Client: My target is the DUF1080 domain-containing protein from a Gemmatimonadota bacterium: MATHLSPEEQAEGFTPLFNGTDLNDWRIIGPEEGWEVQNGLIVCNGEGRGWIRPKAMYTDFVLRLDYRNSAGGNSGIFLRTSEEGRPAYQGMEIQIYDVPHDPLNNKSNGAIYDAVAPTSDPSHPAGEWNSIEVSCQGTMVNVIINGREVISCDTSKHPDLKDRLKTGYIGLQNHRSPIDFRNVRIKVS

The starting minibinder is: SEETPEEAAKRAAFDALIERLKEEARQGKPSASLKHQSPAERKLLNAFPYDDQLDDLEDLIRRQ

In silico complex, binder last:
Amino acid sequence: MATHLSPEEQAEGFTPLFNGTDLNDWRIIGPEEGWEVQNGLIVCNGEGRGWIRPKAMYTDFVLRLDYRNSAGGNSGIFLRTSEEGRPAYQGMEIQIYDVPHDPLNNKSNGAIYDAVAPTSDPSHPAGEWNSIEVSCQGTMVNVIINGREVISCDTSKHPDLKDRLKTGYIGLQNHRSPIDFRNVRIKVS
Amino acid sequence: SEETPEEAAKRAAFDALIERLKEEARQGKPSASLKHQSPAERKLLNAFPYDDQLDDLEDLIRRQ
Repeated sequence: MATHLSPEEQAEGFTPLFNGTDLNDWRIIGPEEGWEVQNGLIVCNGEGRGWIRPKAMYTDFVLRLDYRNSAGGNSGIFLRTSEEGRPAYQGMEIQIYDVPHDPLNNKSNGAIYDAVAPTSDPSHPAGEWNSIEVSCQGTMVNVIINGREVISCDTSKHPDLKDRLKTGYIGLQNHRSPIDFRNVRIKVS
Repeated sequence: SEETPEEAAKRAAFDALIERLKEEARQGKPSASLKHQSPAERKLLNAFPYDDQLDDLEDLIRRQ
């Protein structure tokens, strides 16, 4: 039920962001009807819109979580963002998207949305769990999905990213499709 | 209470902007991306953050 930390994660300083039972330590931004907690999962049922976030802001961190998308599903992980404006552009968004692209582009699963295409898409089919790690260290952003690094980006060198916020909220997006999350944990750097 | 003339004008401006961006997205134009809109246009889009038409636009962009 609770977020699980491996012994290595405990030693490295990872802590749970999701307690496994409720969203009391989170904020729901926008309509509330799309979010529930069931059996240790954050469940986005596809109703409503918006996003949820932990209460704190983060600057440098390593975020880990699992997600289980629906067929054709769309969601995302917001990084260093603000409640003002559009979260994907105030900070950044790691795209979660169960629609294939060939070639991969900056809207593909694992992209920094509308900015940086991933080098591969190692996601499992819809309905299966994926493991994702996102690292924000200064201007460097790295994304690992199912053990494969798909993004390694110096945002200071990207014209669309260099002026984005460097401190802000982490969030999970409701974009009108079902998705489950679990094991949300973070190491503040 | 009924929509004021100012609210109606803002709604009409939003609808027109969305329709232009949808057409640009259908044509595959980079100008459809929200990052390229003027500050005034971004403010207008942010006034209707949960509107279905905005989500429909984002879906068109993503499917390209």

Consultant: All structures and binding effects here are model predictions, so experiments might show something different.

Client: The binder's Gln64 only grazes the target's Asn105. How would you describe the impact of Gln64His on binding?

Consultant: Negative, most likely. The variant has no reliable predicted pose, which so marginal a contact does little to explain.

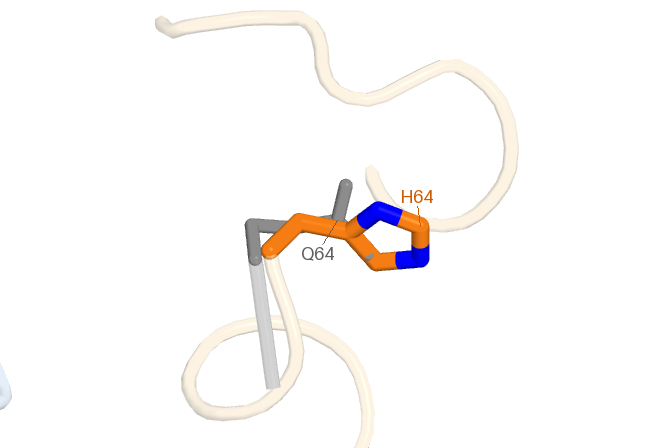
Gln64His, with no target residue near enough to draw; close-ups show the old side chain in gray, the new in orange and target residues in blue. In every panel, a dashed line is a polar contact in that particular model; the text counts only contacts that most of the models share.

Client: Arg62 lies against the target's Asn74, Tyr97, Lys107 and Tyr113, hydrogen-bonds to His175 and makes a backbone hydrogen bond with His101. Would dropping Arg62His from the panel mean missing a better binder?

Consultant: No, drop it; predicted binding declines sharply, and the complex becomes uncertain. A rigid, polar ring may fit poorly where arginine's flexible chain lies.

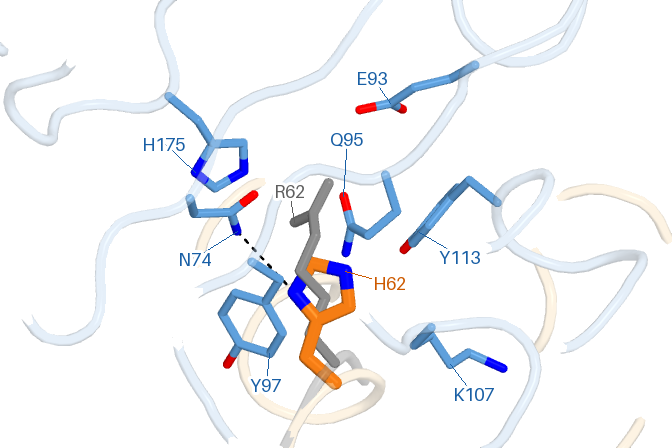
Arg62His among the target's Asn74, Tyr97, Lys107, Tyr113 and His175.

Client: In the binder's third helix, Asp52 forms salt bridges with the target's Arg49 and Arg176, Asp56 with Arg176, and Glu58 with Arg86, which Leu54 also touches. How does Asp52Glu with Leu54Val, Asp56Thr and Glu58Arg stack up against the parent?

Consultant: Far behind it in the predictions, with no dependable pose. Removing one acid and reversing another's charge probably suits these target arginines badly, though no replacement can be blamed individually.

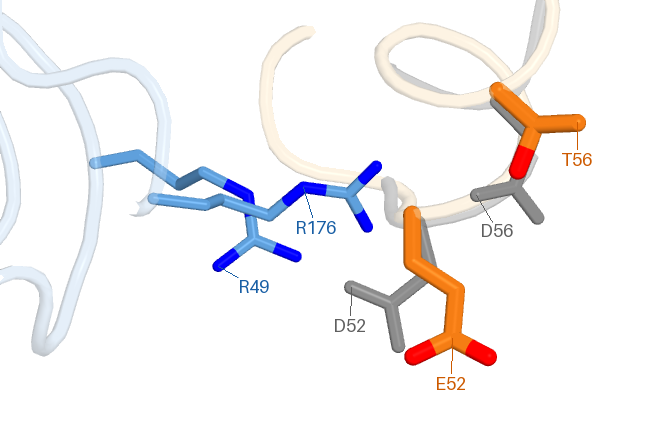
Asp52Glu and Asp56Thr overlaid on the parent's pose, near the target's Arg49 and Arg176.

Client: Back to Arg62, in its niche by the target's Tyr97, Lys107, Tyr113 and His175. Would Arg62Ile be a step backward?

Consultant: No, a predicted step forward, and it becomes the parent. Ile62 keeps Tyr97, Lys107, Tyr113 and the backbone bond to His101, but leaves His175, which the binder's Glu58 now touches. Leu54 loses the target's Arg86. A compact hydrophobic group plausibly suits the tyrosines while removing positive charge beside Lys107.

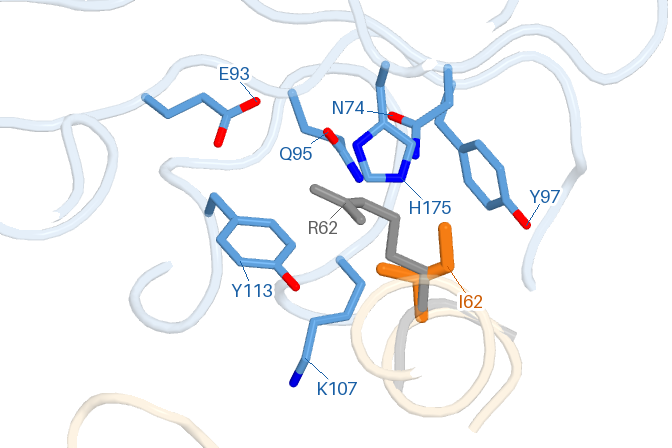
Arg62Ile among the target's Asn74, Tyr97, Lys107, Tyr113 and His175.

Client: Lys22, in the binder's first helix, has no lasting target contact. Is binding increased, decreased or unchanged by Lys22Ala?

Consultant: Increased, by prediction, so it carries forward. Ala22 makes no steady contact either, and Glu58 loses a hydrogen bond to the target's Tyr113, so the contacts don't explain the gain. Alanine may simply favor the helix.

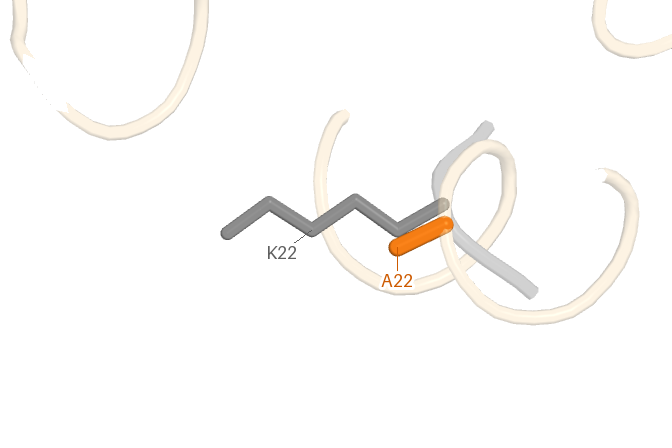
Lys22Ala, with no target residue near enough to draw.

Client: Asp52 pairs with the target's Arg49 and Arg176. What impact does Asp52Ile have?

Consultant: Strongly negative, most likely, and the binder's placement becomes uncertain. Isoleucine cannot form salt bridges, which suggests that the acid matters here.

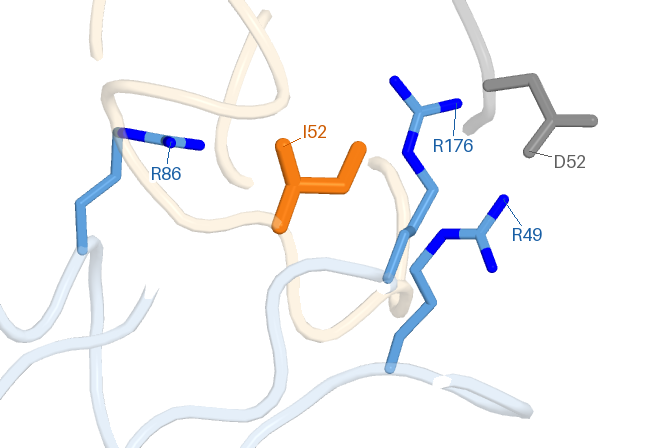
Asp52Ile overlaid on the parent's pose, near the target's Arg49, Arg86 and Arg176.

Client: Asp55 also bridges to the target's Arg49 and Arg176, and touches His175. If I skip Asp55Ala, do I miss a better binder?

Consultant: Yes, keep it; it is predicted to bind better and is the new parent. Ala55 nestles against Arg49 and Arg176. The binder's Glu58 now hydrogen-bonds to His175 instead of just touching it, while Leu34 loses the target's Arg86. With other acids nearby, this one may be redundant, and alanine could ease charge crowding and steady the helix.

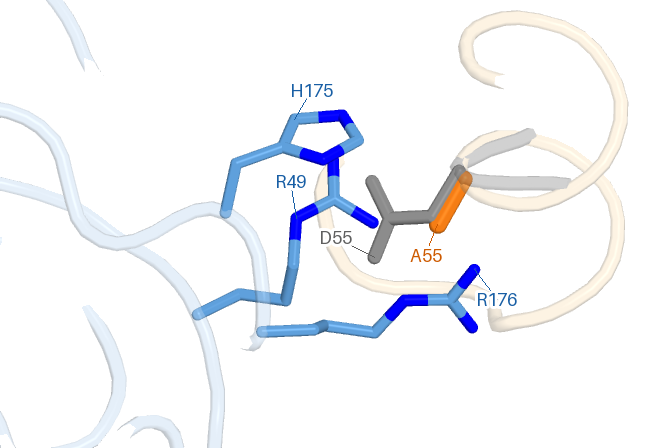
Asp55Ala beside the target's Arg49, His175 and Arg176.

Client: Asp52 now pairs only with the target's Arg176. How does Asp52Arg compare with the parent?

Consultant: Behind it, as modelled. Arg52 merely brushes Arg176, so the lost salt bridge and facing positive charges are likely causes. Charge alone doesn't explain why isoleucine's setback is larger.

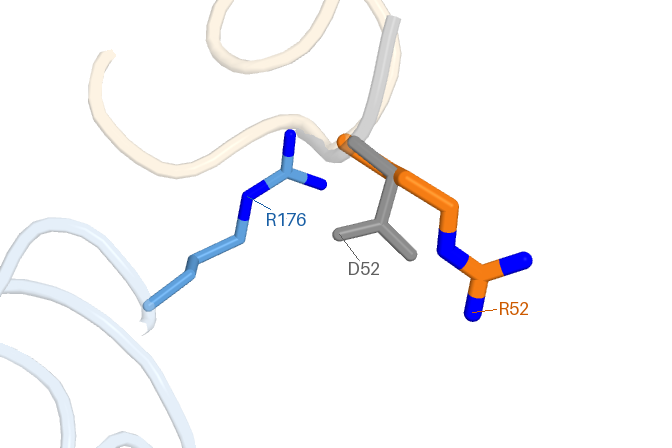
Asp52Arg beside the target's Arg176.

Client: Lys35, in a binder loop, lies against the target's Tyr89, hydrogen-bonds to the Asp114 backbone and forms a salt bridge with Asp160. Ala55 touches Arg49 and Arg176, while Arg63 and Gln64 skim Tyr97 and Asn105, respectively. Would Lys35Thr, Ala55Leu, Arg63Tyr and Gln64Arg together be a step backward?

Consultant: Yes, predicted binding worsens greatly, and no trustworthy pose emerges. Losing lysine's charge and adding bulk at position 55 could both contribute, but their effects can't be separated here.

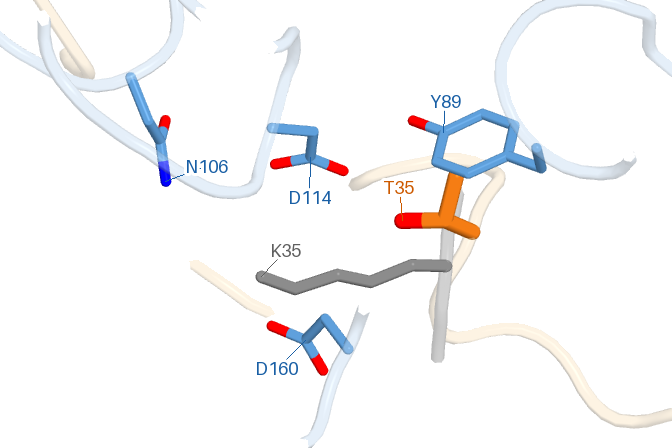
Lys35Thr overlaid on the parent's pose, near the target's Tyr89, Asn106, Asp114 and Asp160.

Client: The binder's Tyr50 rests on the target's Gly30, Pro31, Arg49 and Gly50. Asp52 and Asp59 pair with Arg176, and Arg63 skims Tyr97. How would you classify binding with Tyr50Phe, Asp52Glu, Asp59Asn and Arg63Tyr?

Consultant: Decreased, in the predictions. Phe50 trades the target's Arg49 for Ile29, Glu52 keeps Arg176, and Tyr63 reaches Val99. Asn59 hydrogen-bonds to Asn74 and His175 but gives up the salt bridge. That lost charge is a plausible cause, though it isn't isolated.

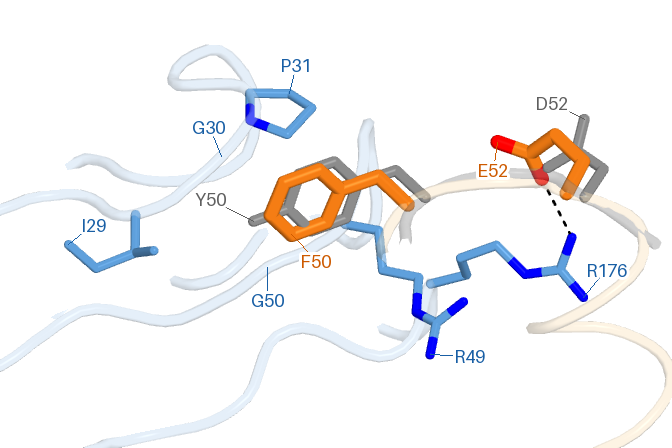
Tyr50Phe and Asp52Glu near the target's Ile29, Gly30, Pro31, Arg49, Gly50 and Arg176.

Client: Phe14, in the binder's first helix, makes no steady contact with the target. What is the impact of Phe14Tyr?

Consultant: Negligible, most likely. Tyr14 also stays off the interface, so its hydroxyl presumably has little to offer. The parent stays.

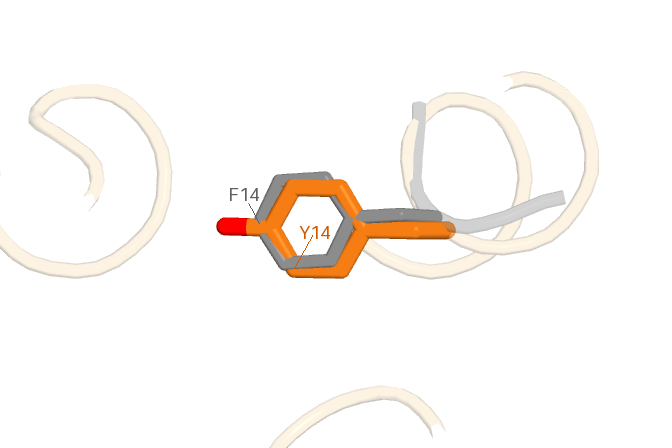
Phe14Tyr, with no target residue near enough to draw.

Client: Ile62 sits against the target's Asn74, Tyr97, Lys107 and Tyr113. Would leaving out Ile62Trp cost me a better binder?

Consultant: No, leave it out; expected binding falls steeply. Trp62 adds contact with His175 and a hydrogen bond to Tyr113, but loses the backbone bond to His101. The binder's Glu58 still touches His175 but no longer hydrogen-bonds to it. The large ring probably pushes the helix out of its preferred position.

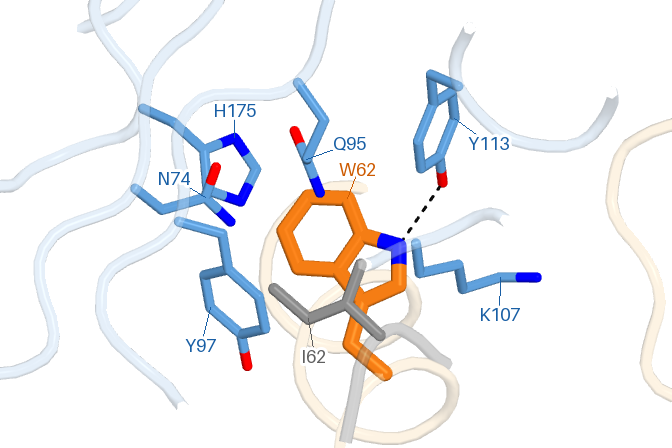
Ile62Trp among the target's Asn74, Tyr97, Lys107, Tyr113 and His175.

Client: Lys35 engages the target's Tyr89, Asp114 and Asp160, Leu54 grazes Arg86, Asp59 pairs with Arg176, and Ile61 leans on Lys107. How does Lys35Arg with Leu54Ile, Asp59Asn and Ile61Val stack up?

Consultant: Far behind the parent, by prediction, with no convincing pose despite the conservative chemistry. Asp59Asn again features in a setback, hinting that its charge matters, but the other replacements may contribute too.

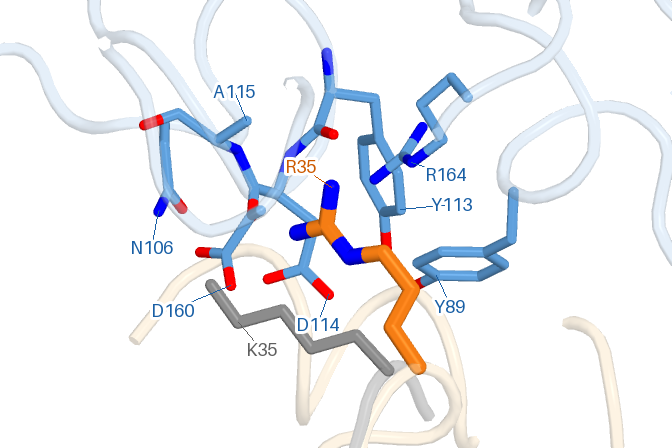
Lys35Arg overlaid on the parent's pose, near the target's Tyr89, Asp114 and Asp160.

Client: Given those same Lys35 contacts, would Lys35Thr alone be a step backward?

Consultant: Yes, modelled binding worsens. Thr35 hydrogen-bonds to the target's Asp114 and touches Asp160, but loses the salt bridge and Tyr89. The binder's His36 gains a hydrogen bond to Asp160, and Leu45 and Asn46 reach Arg86, while Glu58 loses its bonds to Arg86 and His175. The new contacts apparently cannot make up for a long, positive side chain in this acidic spot.

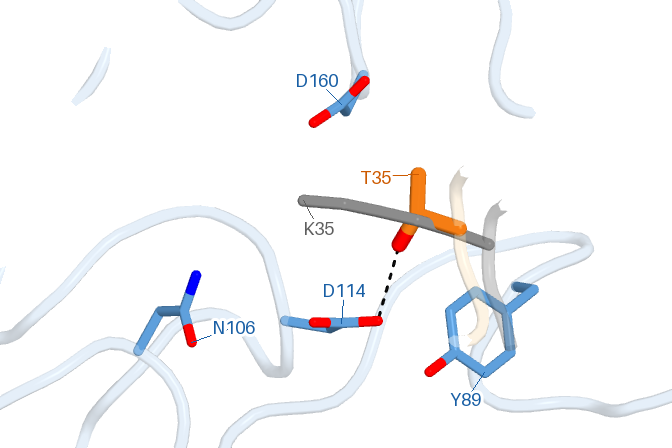
Lys35Thr beside the target's Tyr89, Asn106, Asp114 and Asp160.

Client: Asp52 and Asp56 pair with the target's Arg176, Glu58 with Arg49 and Arg86 while hydrogen-bonding to His175, and Ile61 touches Lys107. Do Asp52Asn, Asp56Glu, Glu58Gln and Ile61Glu together increase binding, decrease it or leave it unchanged?

Consultant: Predicted binding decreases greatly, and the pose is unresolved. Neutralizing acids that face arginines is a likely contributor, as is losing the hydrophobic Ile61, but neither is isolated.

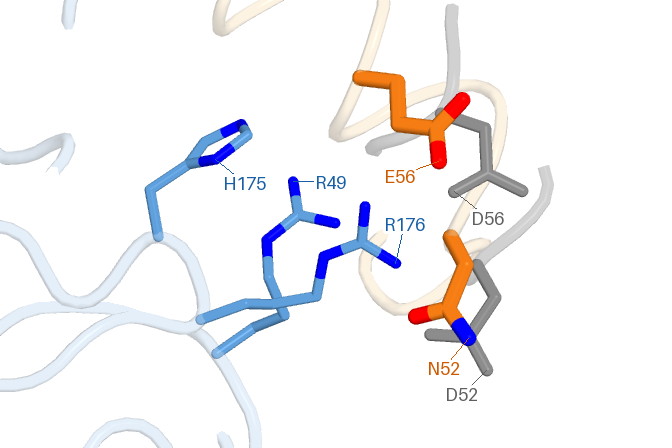
Asp52Asn and Asp56Glu overlaid on the parent's pose, near the target's Arg49, His175 and Arg176.

Client: With Asp52 bridging to the target's Arg176, what impact does Asp52Glu have by itself?

Consultant: Negligible, most likely, so the parent stays. Glu52 keeps Arg176 and also reaches Arg49, without a clear benefit. Charge seems to matter more than length here, and this replacement alone is unlikely to explain the earlier setbacks that include it.

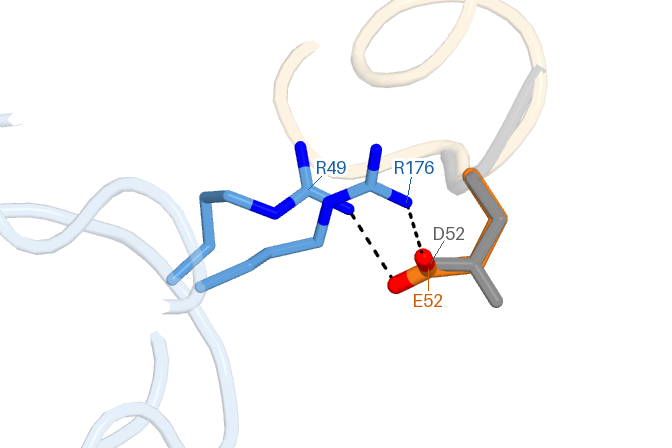
Asp52Glu beside the target's Arg49 and Arg176.

Client: Arg42, in the binder's second helix, and Gln53, in the third, lack steady target contacts. Asp52 pairs with the target's Arg176, and Arg63 skims Tyr97. Would dropping the variant with Arg42Gln, Asp52Glu, Gln53Ala and Arg63Asn mean missing a better binder?

Consultant: Yes, keep it; it is expected to bind better. Gln42 hydrogen-bonds to the target's Arg86, and Asn63 to Tyr97 and His101. Glu52 holds Arg176, while Ala53 stays clear. The binder's Leu34 and Leu45 gain Arg86, and His36 gains Asp160, whereas Ser33 loses Asp114, Tyr50 loses Arg49 and Glu58 loses Arg86. Shedding positive charge and adding hydrogen bonds may both help, but no single replacement earns the credit.

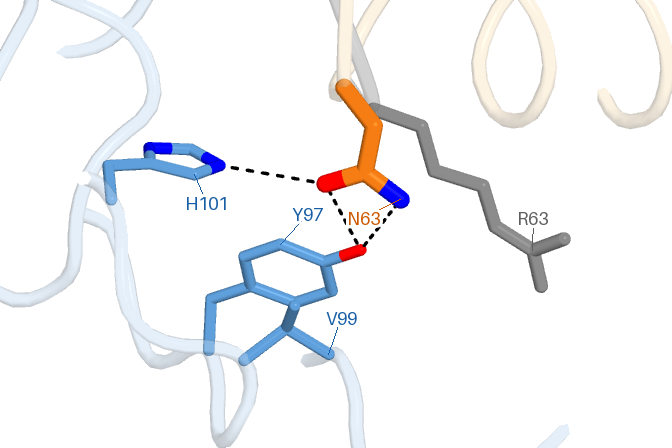
Arg63Asn beside the target's Tyr97, Val99 and His101.

Client: Which design is best overall?

Consultant: That one, which is predicted to bind far better than the start, with a confidently modelled interface. It carries Lys22Ala, Arg42Gln, Asp52Glu, Gln53Ala, Asp55Ala, Arg62Ile and Arg63Asn: SEETPEEAAKRAAFDALIERLAEEARQGKPSASLKHQSPAEQKLLNAFPYDEALADLEDLIINQ

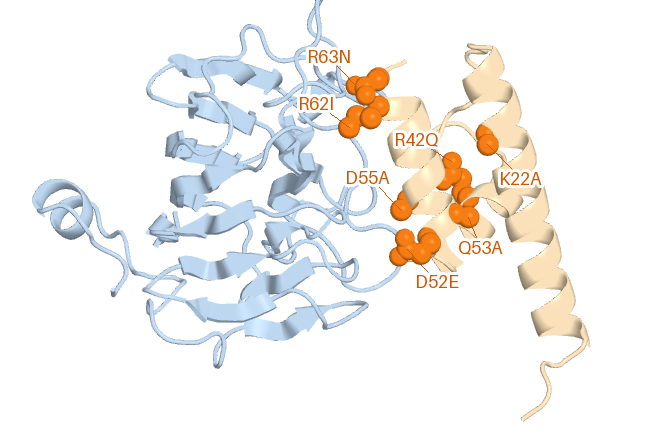
The final complex, with the target pale blue, the binder pale orange and side chains that differ from the start as orange spheres.

Client: What does this target want from a binder?

Consultant: The predictions favor an acidic helix face against the target's Arg49 and Arg176, with aspartate or glutamate at binder position 52 and a small alanine at 55. Keeping the acids at 56, 58 and 59 also looks favorable, though that evidence comes from combined replacements. Position 62 prefers a compact hydrophobic side chain by the target's Tyr97, and position 35 prefers lysine among Tyr89, Asp114 and Asp160.

The best model also places the binder's Tyr50 against the target's Pro31 and Trp51, Ile61 against Lys107, and neutral amides at 42 and 63 to hydrogen-bond with Arg86 and with Tyr97 and His101, respectively. None of these is varied alone.

The predictions argue against histidine or tryptophan at 62, isoleucine or arginine at 52, threonine at 35 and histidine at 64. They also caution against equating extra contacts with improvement: Trp62 reaches more of the target and fares much worse, while Ala55 gives up salt bridges and fares better.